Mutations in an antibody Fv modelled against TreP

The starting design was an antibody Fv that sat mainly on a loop of TreP, from unclassified Twortvirinae, and on the helices beside it. All structures and binding effects described here were predicted by computation, and none was measured.

Target sequence: MKSKEFEERIKELGYEYNCDTQEIEDGIIVEYARTKEGQTLLCVTNSYEFDIDTAWGAFEGMELEKQDELFYLFYLYARTPIHERGLRINKKEVTNHEFSIDRD

Starting design: VH: EVQLVESGGGLVQPGGSLRLSCVASGFRLGFSNMNWVRQAPGKGLEWLSYIAGWNGRIYYADSVKGRFTISRDNAKNSMYLQMNSLRAEDTAVYYCVRYLRGDPSGGPTFGLYSWGQGTLVTVSS VL: DIVMTQSPLSLPVTPGEPASISCRSSQSVYRYGLNLLDWYLQKPGQSPQLLIYLASNRASGVPDRFSGSGSGTDFTLKISRVEAEDVGVYYCMQASRGFTFGQGTRLEIK

Modelled complex:
């Protein structure tokens, strides 16, 4: 599953998607599903395969069926080899630590 | 109702072993970041170990690494701490604690919110 | 492990006066775009309670006189006007790589 499809499926479930970098030097990208109010439900990183963080209070507050539905989508994405997810970090300026994320 | 119940504390000799248990109810333990924290009499809080929700990544404080082992059984909604090579310095009340991360956008915030009642471990000759 | 160092370790305060507690980490606690640094108060005979999460956000029910600030490795908890009910031990805790508590700061009324 590519990142763009992952985003589309998150939105189809009724949630917001965000994608951001953690630290410039590590090249870590984090992808989030959030409520419309901006509360984080789940996130997944490109540090390791299956690196899903479930320790968010808003995720705990979901109905169990909704919780399972969202988690299953994250599982399907997280099992995708990292280099096949279609994510790349582009450095704009080394001195400014500016990054952009390109997606296939 | 969220509840955490520790058991398995007691008196043990130096060099001995003890296994602590934590039984959770009201939430799925396997999706939570579950922790062991201790407090020696008259001392501060010391975090010992956690097991992350889902991926089960395990972290230990340096003070217990190699001697203590955290584990969980999701079917029993339970977490464990196997303590080996116990020392007098391990005398403390041991808590199981649930961690849930809040969000700056608002909503519920928990941190280290759900604490068990604690179980006393005494290491004495 | 990330070492968390609090200062001061003992803080006697006259009621109505401000108080400030410093917390330094040996490494950055920045992860997920957040400073993963919490503040807890352990009142006498009680379990710790969350005061501040993510460096600067007050937990529900925490009075406005409590504020947190800082980023990266240097963090501060401020109490604008200390009340008698604020007595206890204050802990900072990092949540970015494992968890680590600071040593605690005992706040006492003079």
């Amino acid at each position: 599953m590519k990142s763009k499809e992952f985003e589309e499926r998150i939105k189809e479930l009724g949630y917001e998607y965000n994608c951001d970098t953690q630290e410039i030097e590590d090249g870590i990208i984090v992808e989030y599903a959030r409520t419309k109010e901006g509360q984080t439900l789940l996130c997944v990183t490109n540090s390791y395969e299956f690196d899903i963080d479930t320790a968010w209070g808003a995720f705990e507050g979901m109905e169990l069926e909704k919780q399972d539905e969202l988690f299953y989508l994250f599982y399907l994405y997280a099992r995708t080899p990292i280099h096949e997810r279609g994510l790349r970090i582009n450095k704009k300026e080394v001195t400014n630590h500016e990054f952009s994320i390109d997606r296939d | 109702e969220v509840q955490l119940v520790e058991s398995g504390g007691g008196l043990v000799q130096p060099g001995g072993s003890l296994r602590l248990s934590c039984v959770a109810s009201g939430f799925r333990l396997g999706f939570s970041n579950m922790n062991w924290v201790r407090q020696a009499p008259g001392k501060g809080l010391e975090w010992l170990s956690y097991i992350a929700g889902w991926n089960g990544r395990i972290y230990y404080a340096d003070s217990v690494k190699g001697r203590f082992t955290i584990s969980r059984d999701n079917a029993k909604n339970s977490m464990y701490l196997q303590m080996n090579s116990l020392r007098a310095e391990d005398t403390a009340v041991y808590y199981c604690v649930r961690y849930l991360r809040g969000d700056p956008s608002g909503g519920p915030t928990f941190g280290l919110y759900s604490w068990g009642q604690g179980t006393l471990v005494t290491v004495s000759s | 492990d990330i070492v968390m160092t609090q200062s001061p370790l003992s803080l006697p305060v006259t009621p109505g006066e401000p108080a400030s507690i410093s917390c330094r980490s040996s490494q950055s606690v920045y992860r997920y775009g957040l400073n993963l640094l919490d503040w807890y108060l352990q009142k006498p005979g009680q379990s710790p309670q969350l005061l501040i999460y993510l460096a600067s956000n007050r937990a529900s029910g925490v009075p406005d006189r409590f504020s947190g600030s800082g980023s990266g490795t240097d963090f501060t908890l401020k109490i604008s006007r200390v009340e008698a009910e604020d007595v206890g031990v204050y802990y900072c805790m990092q949540a970015s790589r494992g968890f680590t508590f600071g040593q605690g700061t005992r706040l006492e009324i003079k």

Residues are numbered sequentially along each chain, not by an antibody scheme. At the centre, heavy Arg101 formed a salt bridge with target Asp53 and backbone hydrogen bonds with target Ala55 and Gly57. It also lay against target Trp56, as did light Tyr32 and Leu34. Heavy Phe31 and Trp54 covered a hydrophobic patch around target Phe71, while heavy Arg28 and Arg98 paired with target Asp68 and Glu60, respectively. Each trial mutated the incumbent, the best design up to that point.

Trial 1. Heavy F31Y and N33L altered CDR-H1, where Phe31 rested on target Thr54, Phe59 and Phe71, and Asn33 only grazed target Ala55. The pair was predicted to be favorable for binding and was carried forward. Heavy Tyr31 kept the ring's contacts and Leu33 settled against target Ala55, although heavy Arg28 lost a hydrogen bond to target Gln67. Added nonpolar contact may explain the gain, but neither mutation was tested alone.

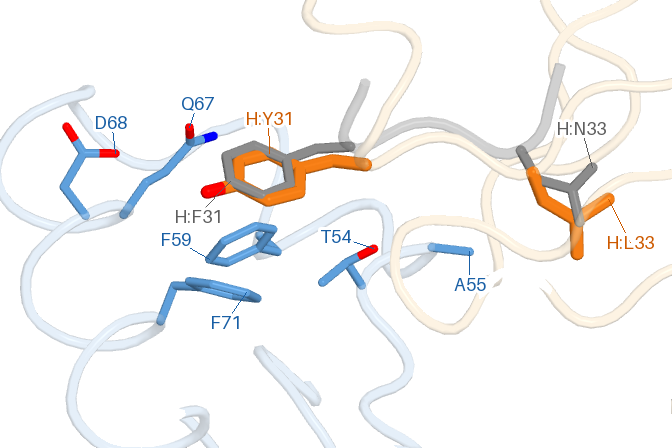
Heavy F31Y and N33L, with old side chains in gray, new ones in orange, and target residues including Ala55, Phe59 and Phe71 in blue. These views use one predicted model apiece and draw its polar contacts as dashes; the text follows the consensus of the predictions, so the two can differ.

Trial 2. Heavy R28F, Y31N and T109S replaced, respectively, the partner of target Asp68, the ring on the hydrophobic patch and a residue with no steady contact. In the model, the set seemed to hurt binding badly. The variant could not be placed reliably, plausibly because a charge pair and aromatic packing were removed together.

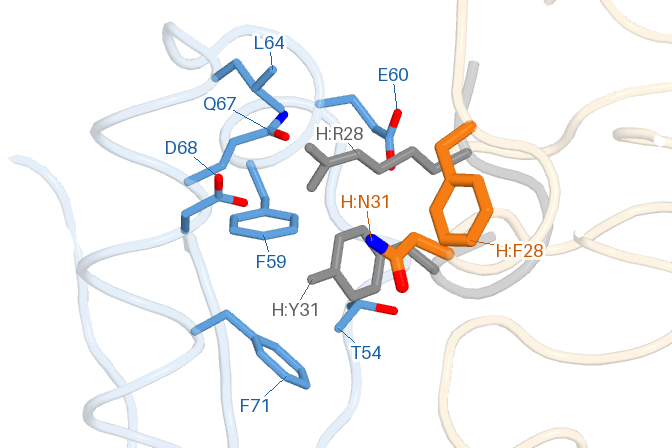
Heavy Y31N and R28F near target Phe59, Asp68 and Phe71.

Trial 3. Heavy W54T and R101W changed the tryptophan spanning target Phe50, Ile52, Thr54, Phe71 and Tyr75, and the arginine paired with target Asp53. Together they greatly weakened predicted binding. No dependable pose emerged. Threonine covers far less surface and tryptophan cannot form a salt bridge, so either mutation could have been responsible.

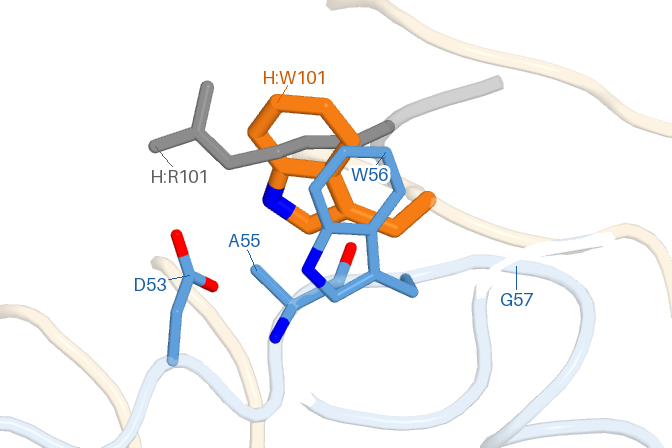
Heavy R101W, overlaid on the incumbent's pose, with target Asp53 and Trp56.

Trial 4. Heavy R28K and G107T were combined with light R31Y. Heavy Arg28 had paired with target Asp68, while heavy Gly107 and light Arg31 had brushed target Gln39 and Gln22, respectively. The variant roughly matched the incumbent in predicted binding and was not adopted. Heavy Lys28 preserved the salt bridge, suggesting that either positive side chain could serve. Heavy Thr107 stayed marginal, and light Tyr31 packed and hydrogen-bonded with target Gln22 without net benefit.

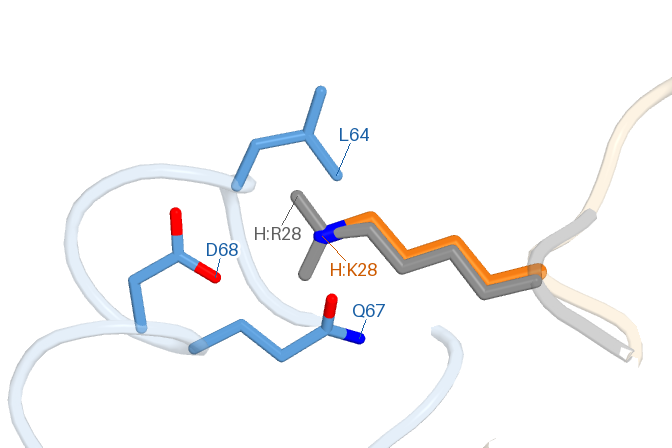
Heavy R28K beside target Leu64, Gln67 and Asp68.

Trial 5. Heavy R28E and D103Y replaced the partner of target Asp68 and an aspartate that touched target Gln39 and hydrogen-bonded to target Thr40. The pair was computed to be highly unfavorable for binding, and its placement was uncertain. Glutamate probably repelled target Asp68, and a bulky tyrosine was unlikely to reproduce the aspartate's hydrogen bonds.

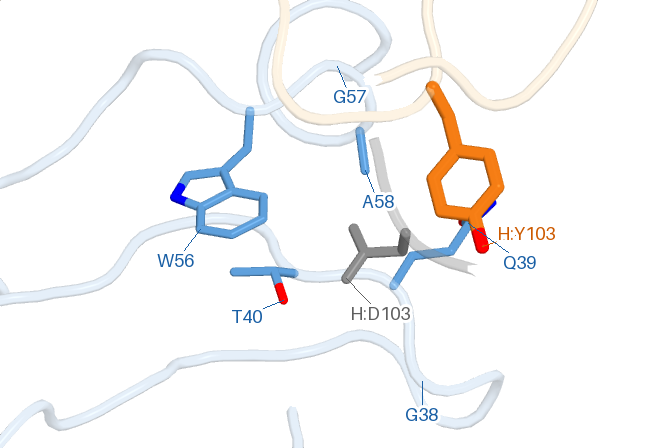
Heavy D103Y, overlaid on the incumbent's pose, with target Gly38, Gln39 and Thr40.

Trial 6. Heavy Y31H, R57F and T109F altered the ring on target Phe59 and Phe71, an arginine bonded to target Ser47, Tyr48 and Asp51, and a noncontacting threonine. The set seemed to hurt modelled binding. Heavy His31 only skimmed the target, Phe57 retained just the packing on target Tyr48, and heavy Phe109 made no steady contact. Heavy Trp54 also lost target Phe50 and Tyr75, so both polar and hydrophobic losses probably contributed.

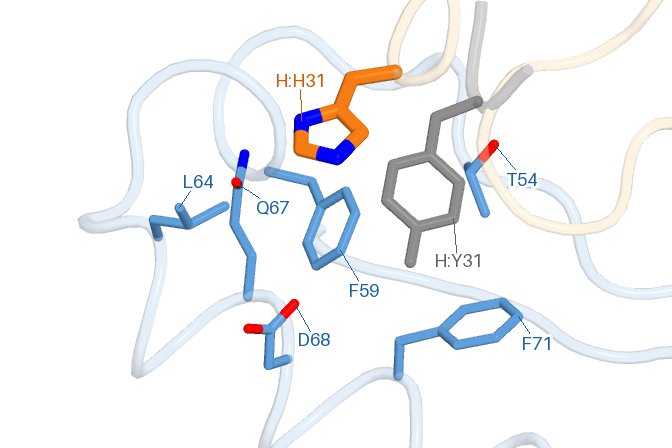
Heavy Y31H with target Thr54, Phe59, Gln67 and Phe71.

Trial 7. Heavy Y99M, L100H and G106S all lay in CDR-H3. Heavy Leu100 had rested on target Gly57 and Glu60, while the other two had lightly touched target Ala55 and Gln39. The mutations sharply weakened predicted binding and left no reliable pose. A change in loop shape was possible, but the contacts did not identify a cause.

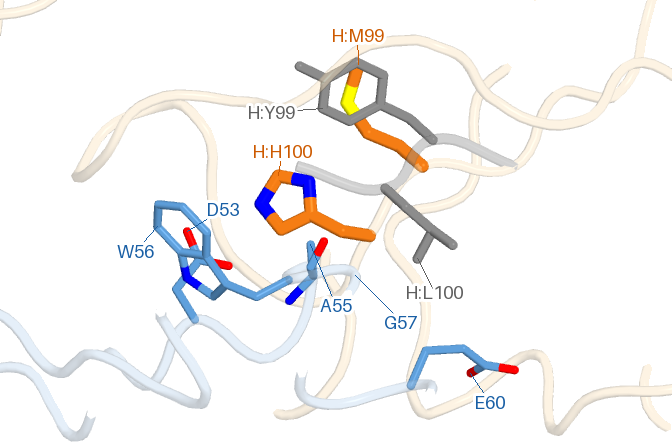
Heavy L100H and Y99M, overlaid on the incumbent's pose, with target Ala55, Gly57 and Glu60.

Trial 8. Heavy W54F, N55Y and F110Q replaced the tryptophan on the hydrophobic patch, an asparagine hydrogen-bonded to target Asp51 and Ile52, and a ring against target Gly57. The variant outperformed the incumbent in predicted binding and replaced it. Heavy Phe54 touched target Phe71, heavy Tyr55 met target Phe50, and heavy Gln110 had no lasting contact. These sparser contacts did not explain the improvement.

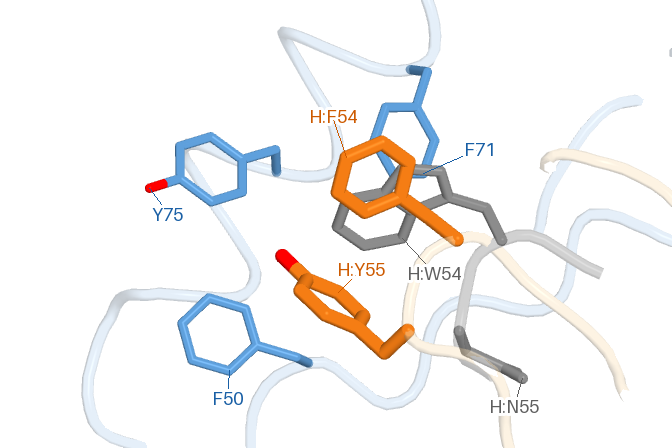
Heavy N55Y and W54F near target Phe50, Phe71 and Tyr75, with the earlier binder overlaid on the variant's pose.

Trial 9. Heavy L100S and S105Y changed the leucine against target Gly57 and Glu60 and a serine at the fringe of target Glu37, Gly38 and Gln39. The pair was predicted to favor binding and was kept. Heavy Ser100 and Tyr113 both gained hydrogen bonds to target Glu60. Heavy Tyr105 lay on target Gly38 and Gln39, though heavy Gly106 lost its bond to the latter. A hydroxyl may have suited the carboxylate better than leucine did, and the ring may have added useful surface.

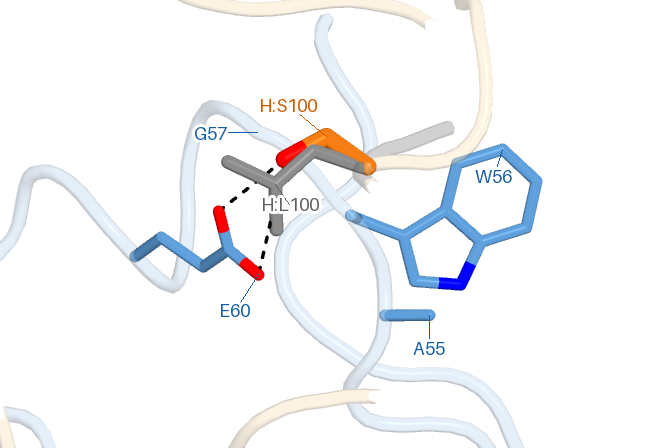
Heavy L100S beside target Gly57 and Glu60.

Trial 10. Heavy Y55N reverted the residue touching target Phe50, and light S28V changed one with no steady contact. The pair seemed to matter little for computed binding and was not retained. Heavy Asn55 hydrogen-bonded to target Tyr48, heavy Phe54 spread onto target Phe50, Ile52 and Tyr75, and light Arg31 left target Gln22. The neighbouring phenylalanine may have compensated for the missing tyrosine.

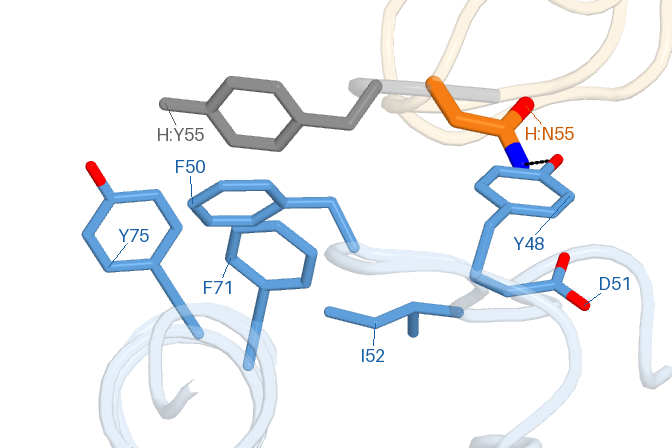
Heavy Y55N among target Tyr48, Phe50, Asp51 and Ile52.

Trial 11. Heavy R28K and P108I replaced the arginine on target Leu64 and Asp68 and a proline against target Gly57. They weakened modelled binding by a wide margin. Heavy Lys28 kept the arginine's contacts, but Ile108 only grazed target Gly61. Heavy Tyr105 lost target Gln39, and light Arg31 lost target Gln22. Because R28K had been tolerated in trial 4, loss of the loop-stiffening proline was the likelier cause.

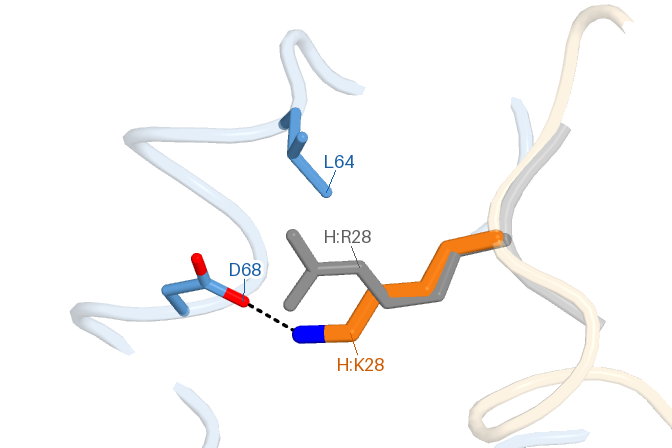
Heavy R28K with target Leu64 and Asp68.

Trial 12. Heavy S100R and Y105S changed the serine bonded to target Glu60 and the ring on target Gly38 and Gln39. Predicted binding fell far below the incumbent's. Heavy Arg100 nevertheless touched target Gly57 and formed a salt bridge with target Glu60, and heavy Ser105 bonded to the backbone of target Gly38. These contacts perhaps failed to repay the lost ring packing or the cost of another positive charge near heavy Arg98 and Arg101.

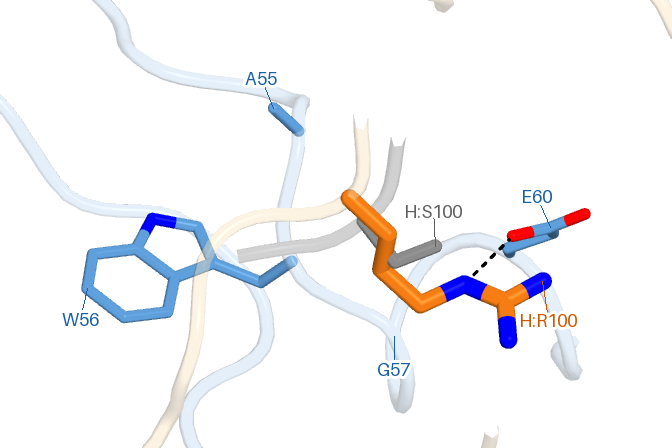
Heavy S100R near target Trp56, Gly57 and Glu60.

Trial 13. Heavy R101S and Y105S shortened the arginine engaging target Asp53, Ala55 and Trp56 and the tyrosine on target Gly38 and Gln39. The pair was predicted to be strongly unfavorable for binding, with no trustworthy pose. Earlier incumbents had carried heavy Ser105, so suspicion fell mainly on losing the arginine's salt bridge and packing.

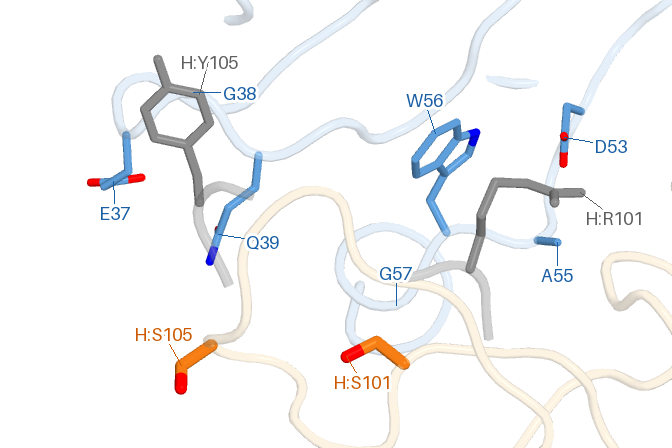
Heavy R101S and Y105S, overlaid on the incumbent's pose, with target Gly38, Gln39, Asp53 and Trp56.

Trial 14. Heavy Y31Q and Y113K replaced two tyrosines. The first had lain on target Phe59, Gln67 and Phe71 and hydrogen-bonded to target Asp68, and the second had bonded to target Glu60. The mutations appeared to hurt predicted binding severely. Heavy Gln31 kept only a backbone bond to target Thr54, heavy Lys113 made no steady contact, and heavy Asp103 lost a bond to target Thr40. Glutamine probably could not replace the ring's hydrophobic surface.

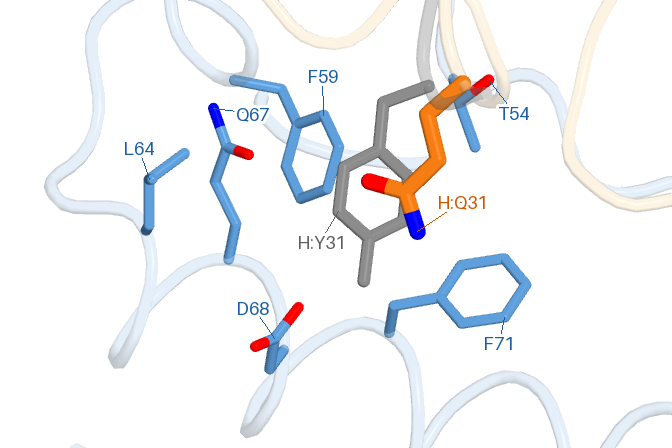
Heavy Y31Q with target Thr54, Phe59, Asp68 and Phe71.

Trial 15. Heavy R28K and P108I again altered the contacts with target Leu64, Asp68 and Gly57, now alongside heavy Q110G at a noncontacting position. The set weakened computed binding, though less than in trial 11. Heavy Lys28 held its contacts and Ile108 reached target Gln39, Gly57 and Ala58, but heavy Asp103 lost its bonds to target Thr40 and heavy Tyr105 left target Gly38. Only Q110G distinguished the two trials, so glycine apparently softened the loss, perhaps by letting the loop adjust.

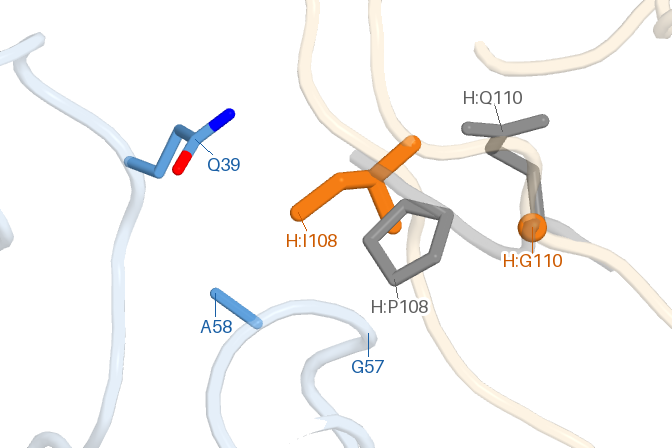
Heavy P108I and Q110G with target Gln39, Gly57 and Ala58.

Trial 16. Heavy R98K and Q110G were combined with light S28V. Of the old residues, only heavy Arg98 had a steady contact, its salt bridge with target Glu60. The variant surpassed the incumbent in predicted binding and was adopted. Heavy Lys98 kept the bridge, and the other two remained off the target. Heavy Arg101 gained packing on target Asp53 and Ala55, while heavy Tyr31, Tyr105 and Tyr113 lost contacts with target Gln67, Gln39 and Glu60, respectively. CDR-H3 may have settled better, but no single mutation could be credited.

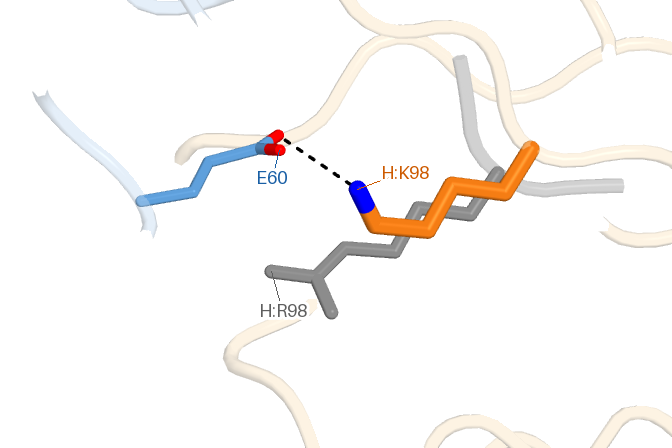
Heavy R98K beside target Glu60.

Trial 17. Heavy Y31E and S32Q changed the tyrosine on target Thr54, Phe59, Asp68 and Phe71 and a serine just touching target Glu60. The pair was computed to be very unfavorable for binding, and the Fv could not be positioned with confidence. The likely problem was exchanging a ring for a negative charge beside a hydrophobic patch and target Asp68.

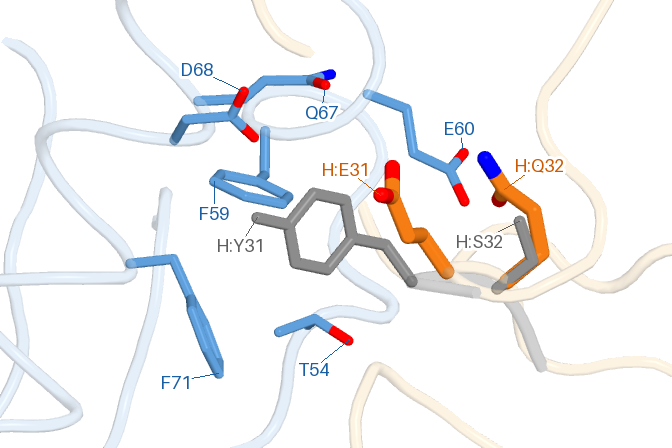
Heavy Y31E and S32Q, overlaid on the incumbent's pose, with target Phe59, Glu60, Asp68 and Phe71.

The best design came from trial 16, with a confidently modelled interface and far better predicted binding than the start. It carried heavy F31Y, N33L, W54F, N55Y, R98K, L100S, S105Y and F110G, plus light S28V.

Final design: VH: EVQLVESGGGLVQPGGSLRLSCVASGFRLGYSLMNWVRQAPGKGLEWLSYIAGFYGRIYYADSVKGRFTISRDNAKNSMYLQMNSLRAEDTAVYYCVKYSRGDPYGGPTGGLYSWGQGTLVTVSS VL: DIVMTQSPLSLPVTPGEPASISCRSSQVVYRYGLNLLDWYLQKPGQSPQLLIYLASNRASGVPDRFSGSGSGTDFTLKISRVEAEDVGVYYCMQASRGFTFGQGTRLEIK

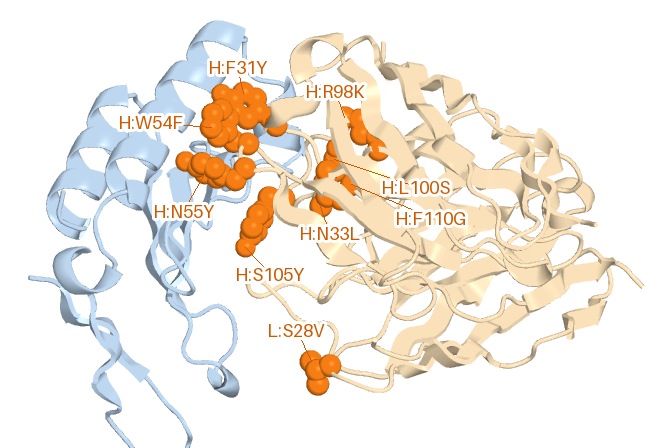
The final complex, with the target in pale blue, the binder in pale orange and side chains that differ from the start as orange spheres.

The predictions favored a binder that combined aromatic cover of the patch around target Phe59 and Phe71 with partners for the nearby acids. That meant tyrosine or phenylalanine at heavy 31, an aromatic residue at heavy 54, and heavy Arg101 against target Asp53 and Trp56, supported by light Tyr32 and Leu34. It also meant positive side chains at heavy 28 and 98 for target Asp68 and Glu60, with a small hydrogen-bond donor at heavy 100. Heavy Leu33 covered target Ala55, heavy Asp103 and Tyr105 held the target loop from Gly38 to Thr40, and heavy Pro108 lay on target Gly57 and Ala58. Heavy 55 accepted tyrosine or asparagine, and heavy 110 needed no side chain.

The predictions disfavored smaller polar or acidic residues at heavy 31, loss of positive charge at heavy 28 or 101, histidine or arginine at heavy 100, tyrosine at heavy 103, and isoleucine in place of heavy Pro108. Because every trial combined mutations, these preferences remained inferences.